# Substitutions in a minibinder against a HEAT repeat protein

The target is a HEAT repeat domain-containing protein from Gammaproteobacteria.

Target sequence: MIQFFKFHVLRAKLQILSDAETCMPIEIFSLSRKMADFYPSPKIQILYEEFIDNDNAFVRRAMMTAIRFIGGEFAKSNVESVRSLLHDENGWVAYDAIWALSENDLINENDEKVIRKFAIPYQDLELEELSELSVQEANDYRNKMAAEVLCKFASA

Starting binder sequence: MNFSGYSKKERFVIDMLLQMAQSPPKELRPAVKEIIKALVKIKKDKGSFDPKDIKKAFEKQRKNLSPENKEILDEVYEVVT

Here is the predicted structure of the unmutated complex.
Amino acid sequence: MIQFFKFHVLRAKLQILSDAETCMPIEIFSLSRKMADFYPSPKIQILYEEFIDNDNAFVRRAMMTAIRFIGGEFAKSNVESVRSLLHDENGWVAYDAIWALSENDLINENDEKVIRKFAIPYQDLELEELSELSVQEANDYRNKMAAEVLCKFASA
Amino acid sequence: MNFSGYSKKERFVIDMLLQMAQSPPKELRPAVKEIIKALVKIKKDKGSFDPKDIKKAFEKQRKNLSPENKEILDEVYEVVT
Repeated sequence: MIQFFKFHVLRAKLQILSDAETCMPIEIFSLSRKMADFYPSPKIQILYEEFIDNDNAFVRRAMMTAIRFIGGEFAKSNVESVRSLLHDENGWVAYDAIWALSENDLINENDEKVIRKFAIPYQDLELEELSELSVQEANDYRNKMAAEVLCKFASA
Repeated sequence: MNFSGYSKKERFVIDMLLQMAQSPPKELRPAVKEIIKALVKIKKDKGSFDPKDIKKAFEKQRKNLSPENKEILDEVYEVVT
């Protein structure tokens, strides 16, 4: 009963997010945390499969962040979906995918080749210079994460 | 910003706050930036910041916020702790 209720609450929240035109980062992260707390319910896989390819980038970000929070066998079993999002058109989704693979030690040789394509110049602003997030800033965060991940491999 | 030497937890806290500092609501951004500054300084001075450091930094900024922005900041705090 409680698992059935939690599943439908989470599913409803994901559906609402899928229709959102704007979203605060905390809305994504809070939902991702709640999904991670629902693990190890096997119903989390149902949510994942339903929403991982959602048209709304906010939803795709929420799924990637939840996978990063859960980690372990869940991340490993869903790794191919994470890998597909390395190519995401949305820079934040790609950023989240790189982070999820790196944090869970799942980066393989092919992933490294994809990530290397993003290890290009990025703007690293000082705290006082920060303003509105934009598409370019999302790509800068993606590129910075890629560079950091590759630096880890170079020293290994 | 250089994340060399940051733990996974420390990195997540700062990354989330950086995103908040660049997002609506605009009224919350100065408080978020001050929290980032405080935690980065502690990291530099002591080599790490812990949950007590996070709590203090959040509470210092929380008291100056509108009720609506307090609720948002409290949610951020719960996610990062």

All structures and binding changes here come from computational predictions, not measurements.

## 1. L18G+S23H+V79Q

In the starting binder, L18 grazes target L127, L130 and Y141, S23 rests on target P25, and V79 packs against target I26, F29 and S30. Is L18G+S23H+V79Q predicted to bind worse?

Yes, far worse, and no reliable pose emerges. Glycine may loosen helix 1, and glutamine may suit a largely nonpolar patch poorly, but the effects cannot be separated. The starting design remains the current lead.

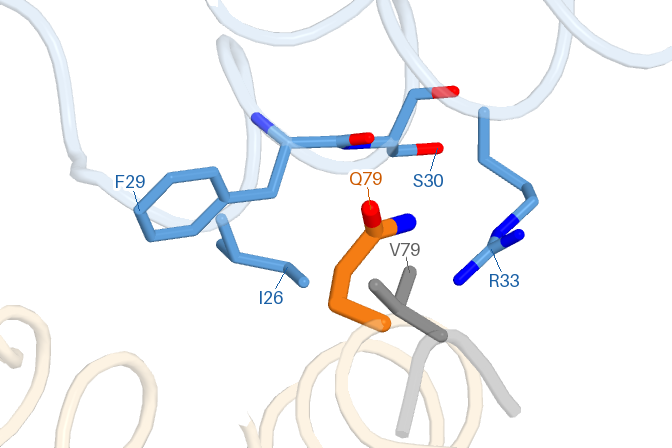
V79Q, overlaid on the earlier pose near target I26, F29, S30 and R33, with the old side chain gray, the new one orange and target residues blue. In every panel, a dashed line is a polar contact in that particular model; the discussion ignores those that don't recur across predictions.

## 2. V76P

Binder V76, in helix 4, packs against target I26. If V76P were the only difference from the current lead, would predicted binding stay the same?

No, it drops sharply, leaving the binder's placement uncertain. Proline cannot donate a backbone hydrogen bond and probably distorts the helix.

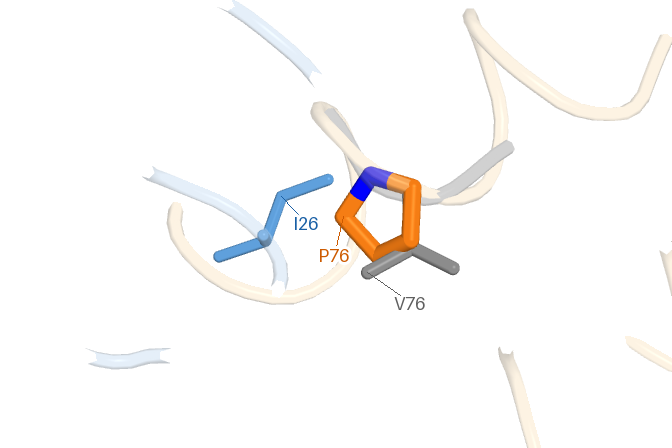
V76P, overlaid on the earlier pose beside target I26.

## 3. S23N+I36A+V76I

Binder S23, I36 and V76 touch target P25, L127 and I26, respectively. How does S23N+I36A+V76I compare with the current lead?

It is predicted to fall far short, with no dependable pose. Alanine may leave a gap beside target L127, or the larger asparagine and isoleucine may crowd their neighbors.

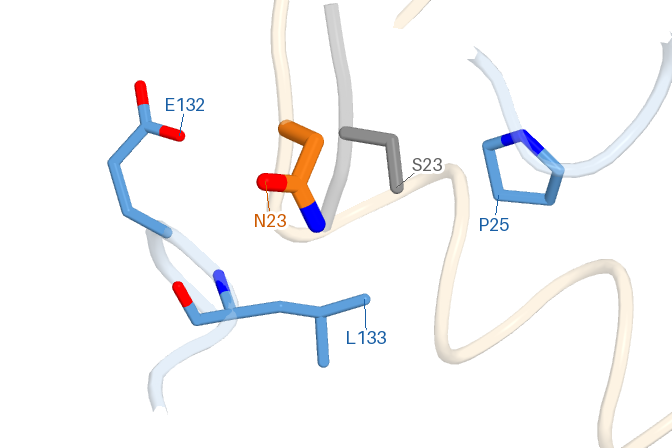
S23N, overlaid on the earlier pose near target P25, E132 and L133.

## 4. F3Y+K8H+K33W

Binder F3 lies against target K144. Binder K8 and K33 pack against target E103 and L127, and hydrogen-bond to the backbones of target E103 and L130, respectively. Is F3Y+K8H+K33W worth pursuing?

No, predicted binding is much weaker, and the complex is poorly defined. Rigid rings may be unable to reach the backbone as flexible lysines do, though no substitution is isolated.

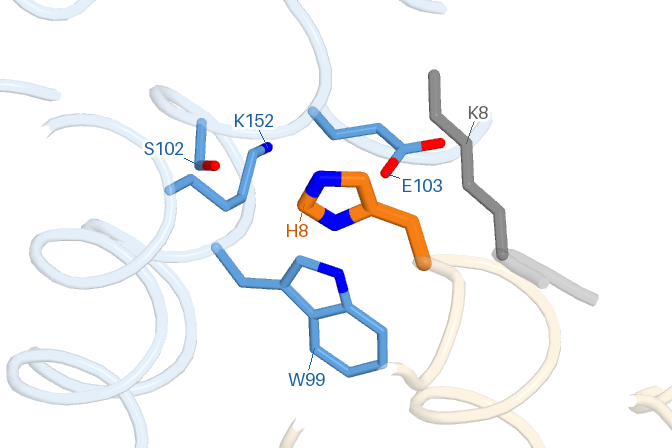
K8H near target W99, S102, E103 and K152.

## 5. L18F

Binder L18, in helix 1, only brushes target L127, L130 and Y141. Is L18F predicted to bind worse than the current lead?

No, it is about equivalent. The ring packs against target L127 and L130, but binder K8 loses its hydrogen bond to target E103, and binder K37 its salt bridge to target E128. These changes may cancel out. The starting design stays the current lead.

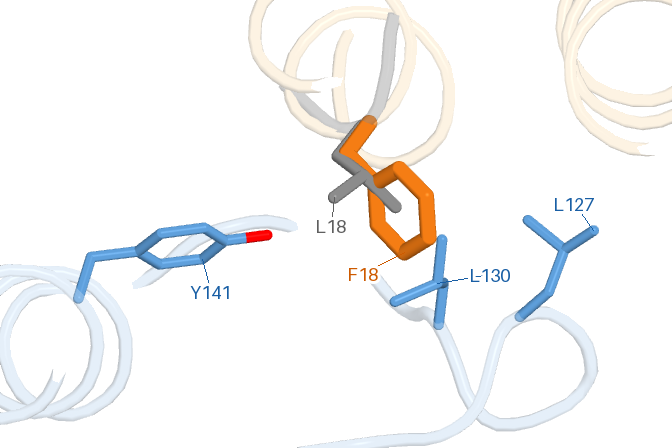
L18F beside target L127, L130 and Y141.

## 6. F12Y+M16H+L18N

Along binder helix 1, F12 packs against target F69 and W99, M16 meets target I26 and F29, and L18 skims target L127, L130 and Y141. Would F12Y+M16H+L18N leave predicted binding unchanged?

No, it falls steeply, and no convincing pose is found. Each substitution brings a polar group to a hydrophobic surface, where shedding water is probably costly.

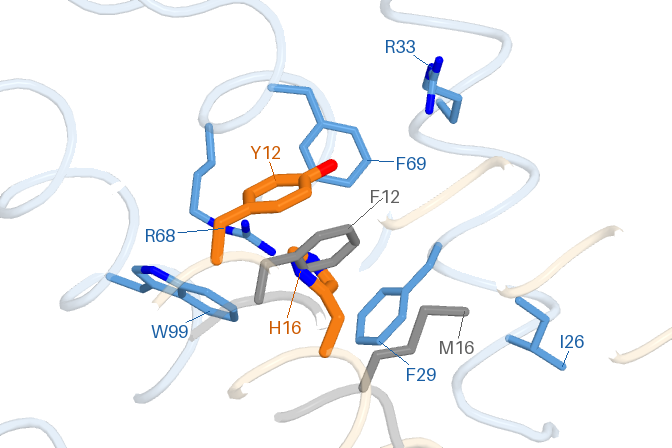
M16H and F12Y near target I26, F29, R33, R68, F69 and W99.

## 7. Q22F+K33F+V76E

Binder Q22 touches target L130, S131 and L133, hydrogen-bonding to Y141 and, backbone to backbone, to L133. Binder K33 packs against target L127 and bonds to the L130 backbone, while binder V76 meets target I26. How does Q22F+K33F+V76E fare against the current lead?

It is expected to do far worse, and its position is unresolved. Phenylalanine side chains cannot make these hydrogen bonds, and glutamate puts charge beside a nonpolar residue. Either could contribute.

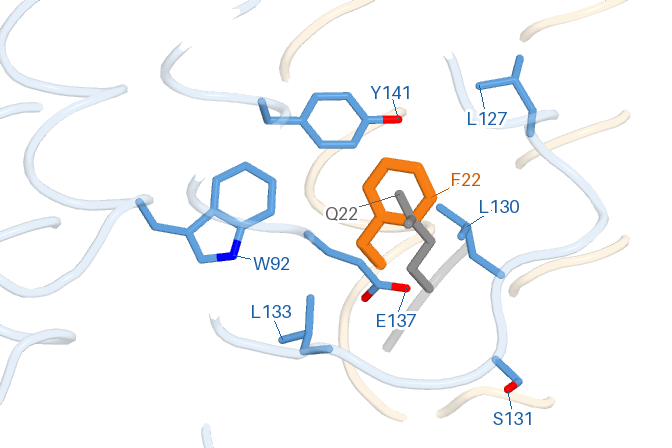
Q22F among target W92, L127, L130, S131, L133, E137 and Y141.

## 8. R29K

Binder R29, in helix 2, forms a salt bridge with target E132. Is R29K worth pursuing?

No, it is predicted to bind far worse, with no trustworthy pose. Lysine keeps the charge, so arginine's reach or hydrogen-bonding geometry may matter, although this contact hardly explains so large a drop.

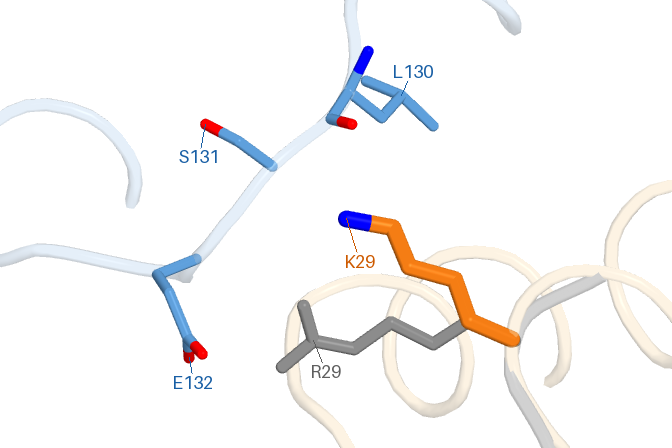
R29K, overlaid on the earlier pose near target L130, S131 and E132.

## 9. F12M+M16L+Y77F

Binder F12 packs against target F69 and W99, and binder M16 against target I26 and F29. Binder Y77, in helix 4, has no lasting target contact. Is F12M+M16L+Y77F predicted to bind worse than the current lead?

No, it is far better and becomes the current lead. M12 now lies against target F29 and F69, L16 adds target P25 to the old contacts, and F77 still makes no steady contact. Binder D15 and Q22 gain packing with target Y95 and Y141, respectively, while binder Q19 leaves target F29 and binder M20 leaves target I26. Flexible methionine and compact leucine may fit this hydrophobic patch more closely, but the credit belongs to the combination.

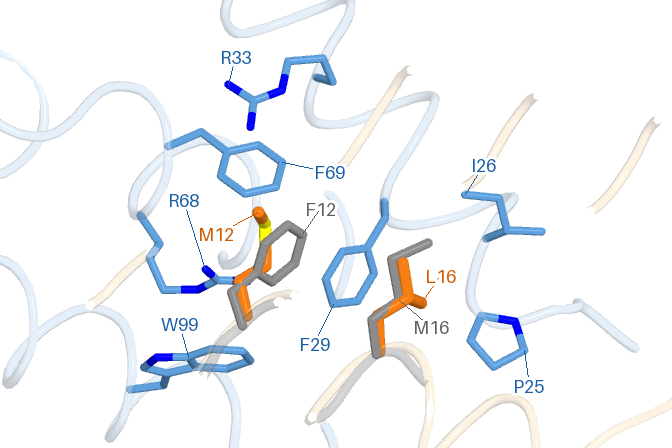
F12M and M16L near target P25, I26, F29, R33, R68, F69 and W99.

## 10. M1Q+D15T+Q19L

Binder M1 makes backbone hydrogen bonds with target D124 and K144. Binder D15 packs against target Y95 and W99 and bonds to Y95, while binder Q19 rests on target P25 and W92 and bonds to R61. Would predicted binding stay the same with M1Q+D15T+Q19L?

No, it decreases greatly, and the docking becomes uncertain. Leucine cannot keep the hydrogen bond to target R61, and threonine is less suited to helices, though neither is tested alone.

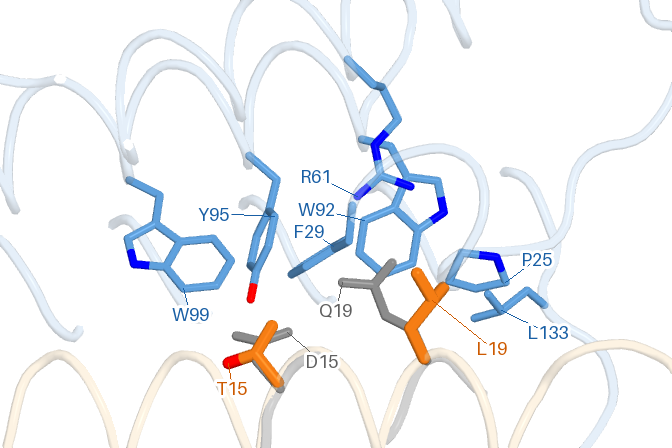
Q19L and D15T, overlaid on the earlier pose near target P25, F29, R61, W92, Y95, W99 and L133.

## 11. Q19M+I72V+E75P

Binder Q19 contacts target P25, W92 and R61. In binder helix 4, I72 touches target M24, and E75 packs against target I26 and S30, hydrogen-bonding to S30. How does Q19M+I72V+E75P compare with the current lead?

It is predicted to underperform badly, with no settled pose. Proline may disrupt helix 4, methionine lacks glutamine's polar tip, and valine shortens a packing side chain. Their shares are unknown.

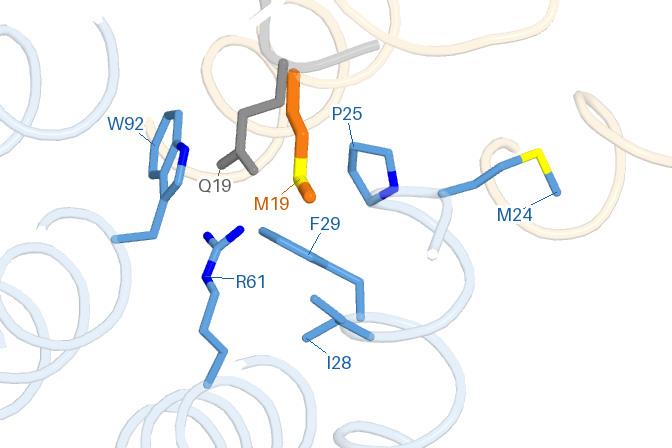
Q19M, overlaid on the earlier pose near target M24, P25, I28, F29, R61 and W92.

## 12. L16S

Binder L16 sits against target P25, I26 and F29. Is L16S worth pursuing?

No, predicted binding is far poorer, and the binder cannot be placed reliably. Small, polar serine probably leaves this hydrophobic patch unfilled.

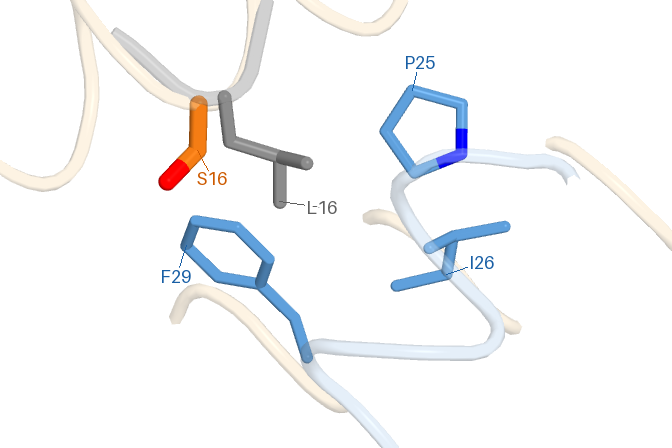
L16S, overlaid on the earlier pose beside target P25, I26 and F29.

## 13. D15S

Binder D15, in helix 1, hydrogen-bonds to target Y95 and packs against Y95 and W99. Is D15S predicted to bind worse than the current lead?

No, it is better and becomes the current lead. Serine keeps only the contact with target W99. Removing a partly buried charge beside aromatic rings may be worth more than the lost hydrogen bond.

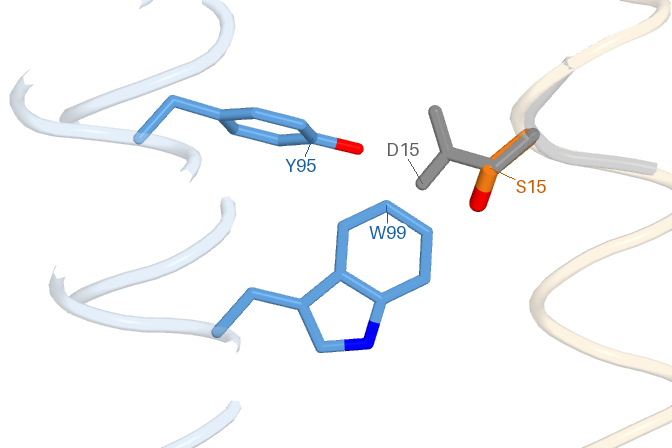
D15S beside target Y95 and W99.

## 14. R29Y

Binder R29 still pairs with target E132. If R29Y were the only change, would predicted binding hold steady?

No, it drops heavily, without a credible pose. Tyrosine cannot form the salt bridge. Since lysine also fared poorly, something about arginine beyond its charge seems to matter.

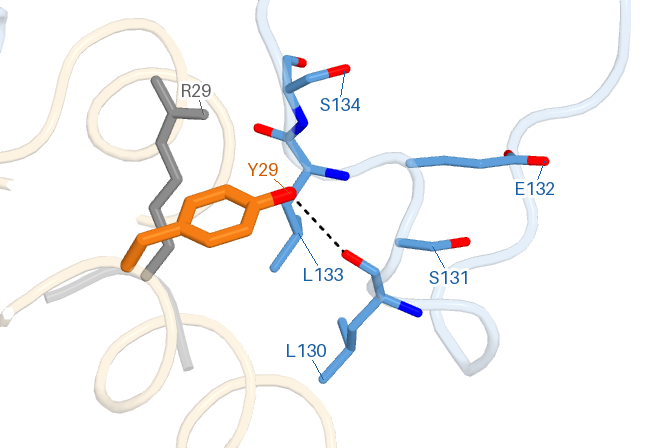
R29Y near target L130, S131, E132, L133 and S134.

## 15. L16M

Binder L16 packs against target P25, I26 and F29. How does L16M, which restores the starting residue, compare with the current lead?

It is predicted to do far worse, and no clear pose results. Leucine's branched shape appears important alongside binder M12 and S15. Methionine did support a pose in the starting design, so the preference probably depends on its neighbors.

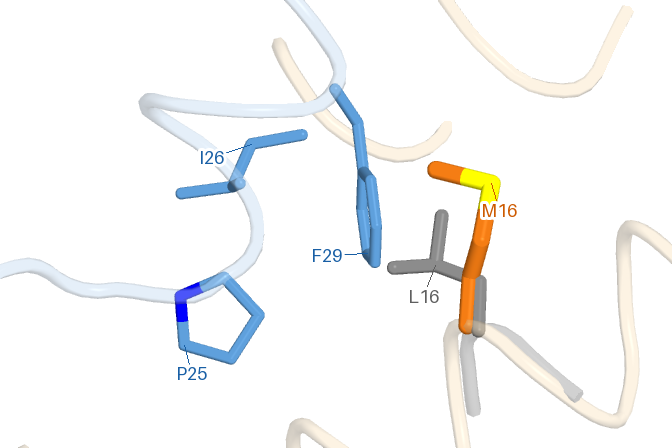
L16M beside target P25, I26 and F29.

## 16. I72G

Binder I72, in helix 4, leans on target M24. Is I72G worth pursuing?

No, expected binding is much weaker, and the arrangement is uncertain. Glycine removes the nonpolar side chain and may also destabilize the helix.

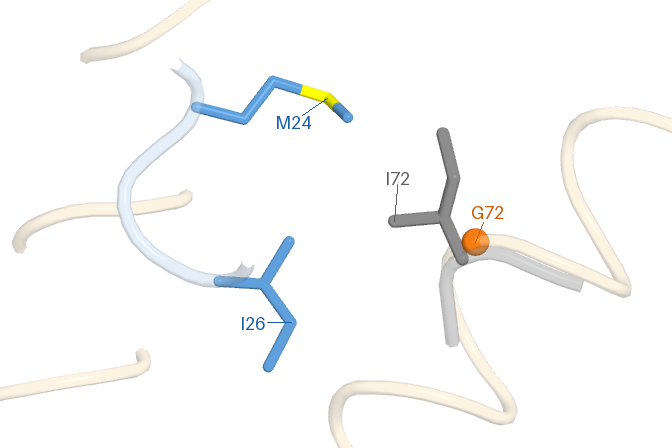
I72G, overlaid on the earlier pose near target M24 and I26.

## 17. L18F

Binder L18 still barely reaches target L127, L130 and Y141, but the current lead now carries F12M+M16L+Y77F+D15S. Is L18F predicted to bind worse in this setting?

No, it is better and becomes the current lead. The ring again packs against target L127 and L130. Binder F3 gains a backbone hydrogen bond to target E148, and binder K26 replaces R29 in the salt bridge to target E132. Binder Q22 and E75 stop packing against target S131 and S30, respectively.

The same substitution was neutral in design 5. The intervening changes may let the ring fit without costing the binder's K8 and K37 interactions that were lost then.

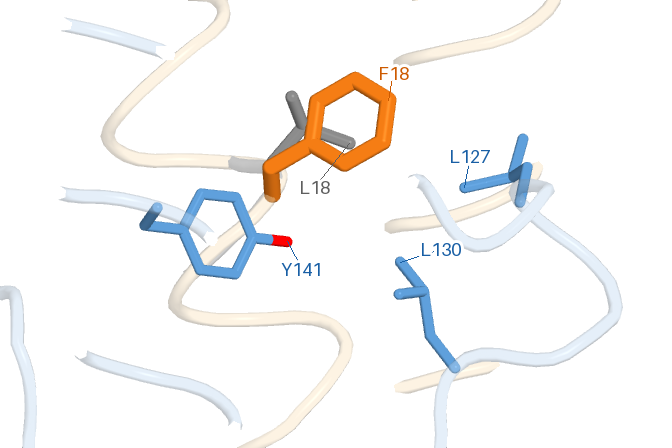
L18F beside target L127, L130 and Y141.

## 18. S15D

Binder S15 packs against target W99. If S15D were the only difference from the current lead, would predicted binding remain the same?

No, it decreases, and serine is kept. Aspartate regains its hydrogen bond and packing with target Y95 while still touching W99, and binder E75 again packs against target S30. However, the binder loses the F3 bond to target E148, the K26 salt bridge to target E132 and the K33 bond to target L130. As in design 13, a charge here seems to cost more than its hydrogen bond returns.

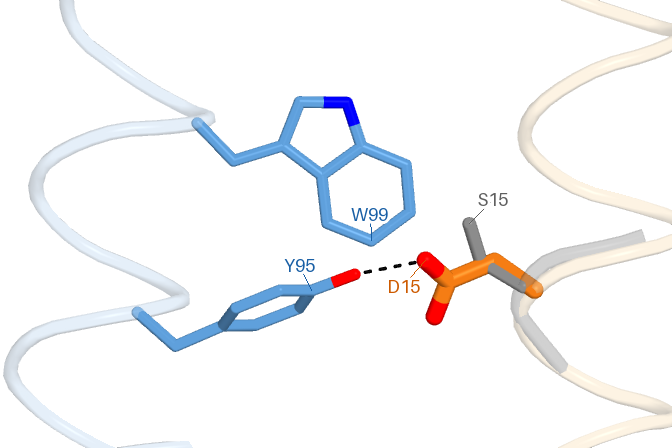
S15D beside target Y95 and W99.

## What the predictions favor

The best design overall is design 17, which carries F12M+D15S+M16L+L18F+Y77F. It has a confidently modelled interface and is predicted to bind far better than the starting design.

Final binder sequence: MNFSGYSKKERMVISLLFQMAQSPPKELRPAVKEIIKALVKIKKDKGSFDPKDIKKAFEKQRKNLSPENKEILDEVFEVVT

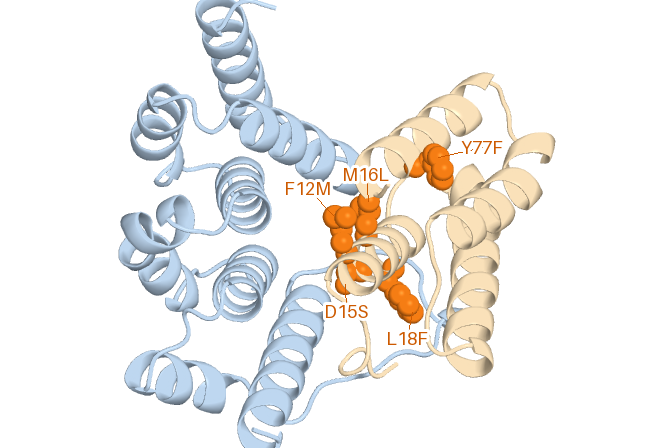
The final complex, with the target pale blue, the binder pale orange and side chains that differ from the start as orange spheres.

Binder helix 1 carries much of the interface. The predictions favor leucine at 16 against target P25, I26 and F29, and small, uncharged serine at 15 beside target W99. With these in place, they favor phenylalanine at 18 against target L127 and L130. Methionine at 12 fits against target F29 and F69, though neither it nor F77 is tested alone.

Binder helix 4 supplies nonpolar I72, V76 and V79 to target M24, I26 and F29. Around this packing, the best design keeps polar links from binder R11 to target E148, Q19 to R61, Q22 to Y141, K26 to E132, K33 to L130 and K37 to E128, although these are not tested individually. Arginine at binder position 29 beats both replacements tried, even though its salt bridge is absent from the final model.

The predictions argue against proline or glycine at helix 4's contact positions, serine or methionine at 16 in the improved binder, and aspartate at 15, despite its extra hydrogen bond.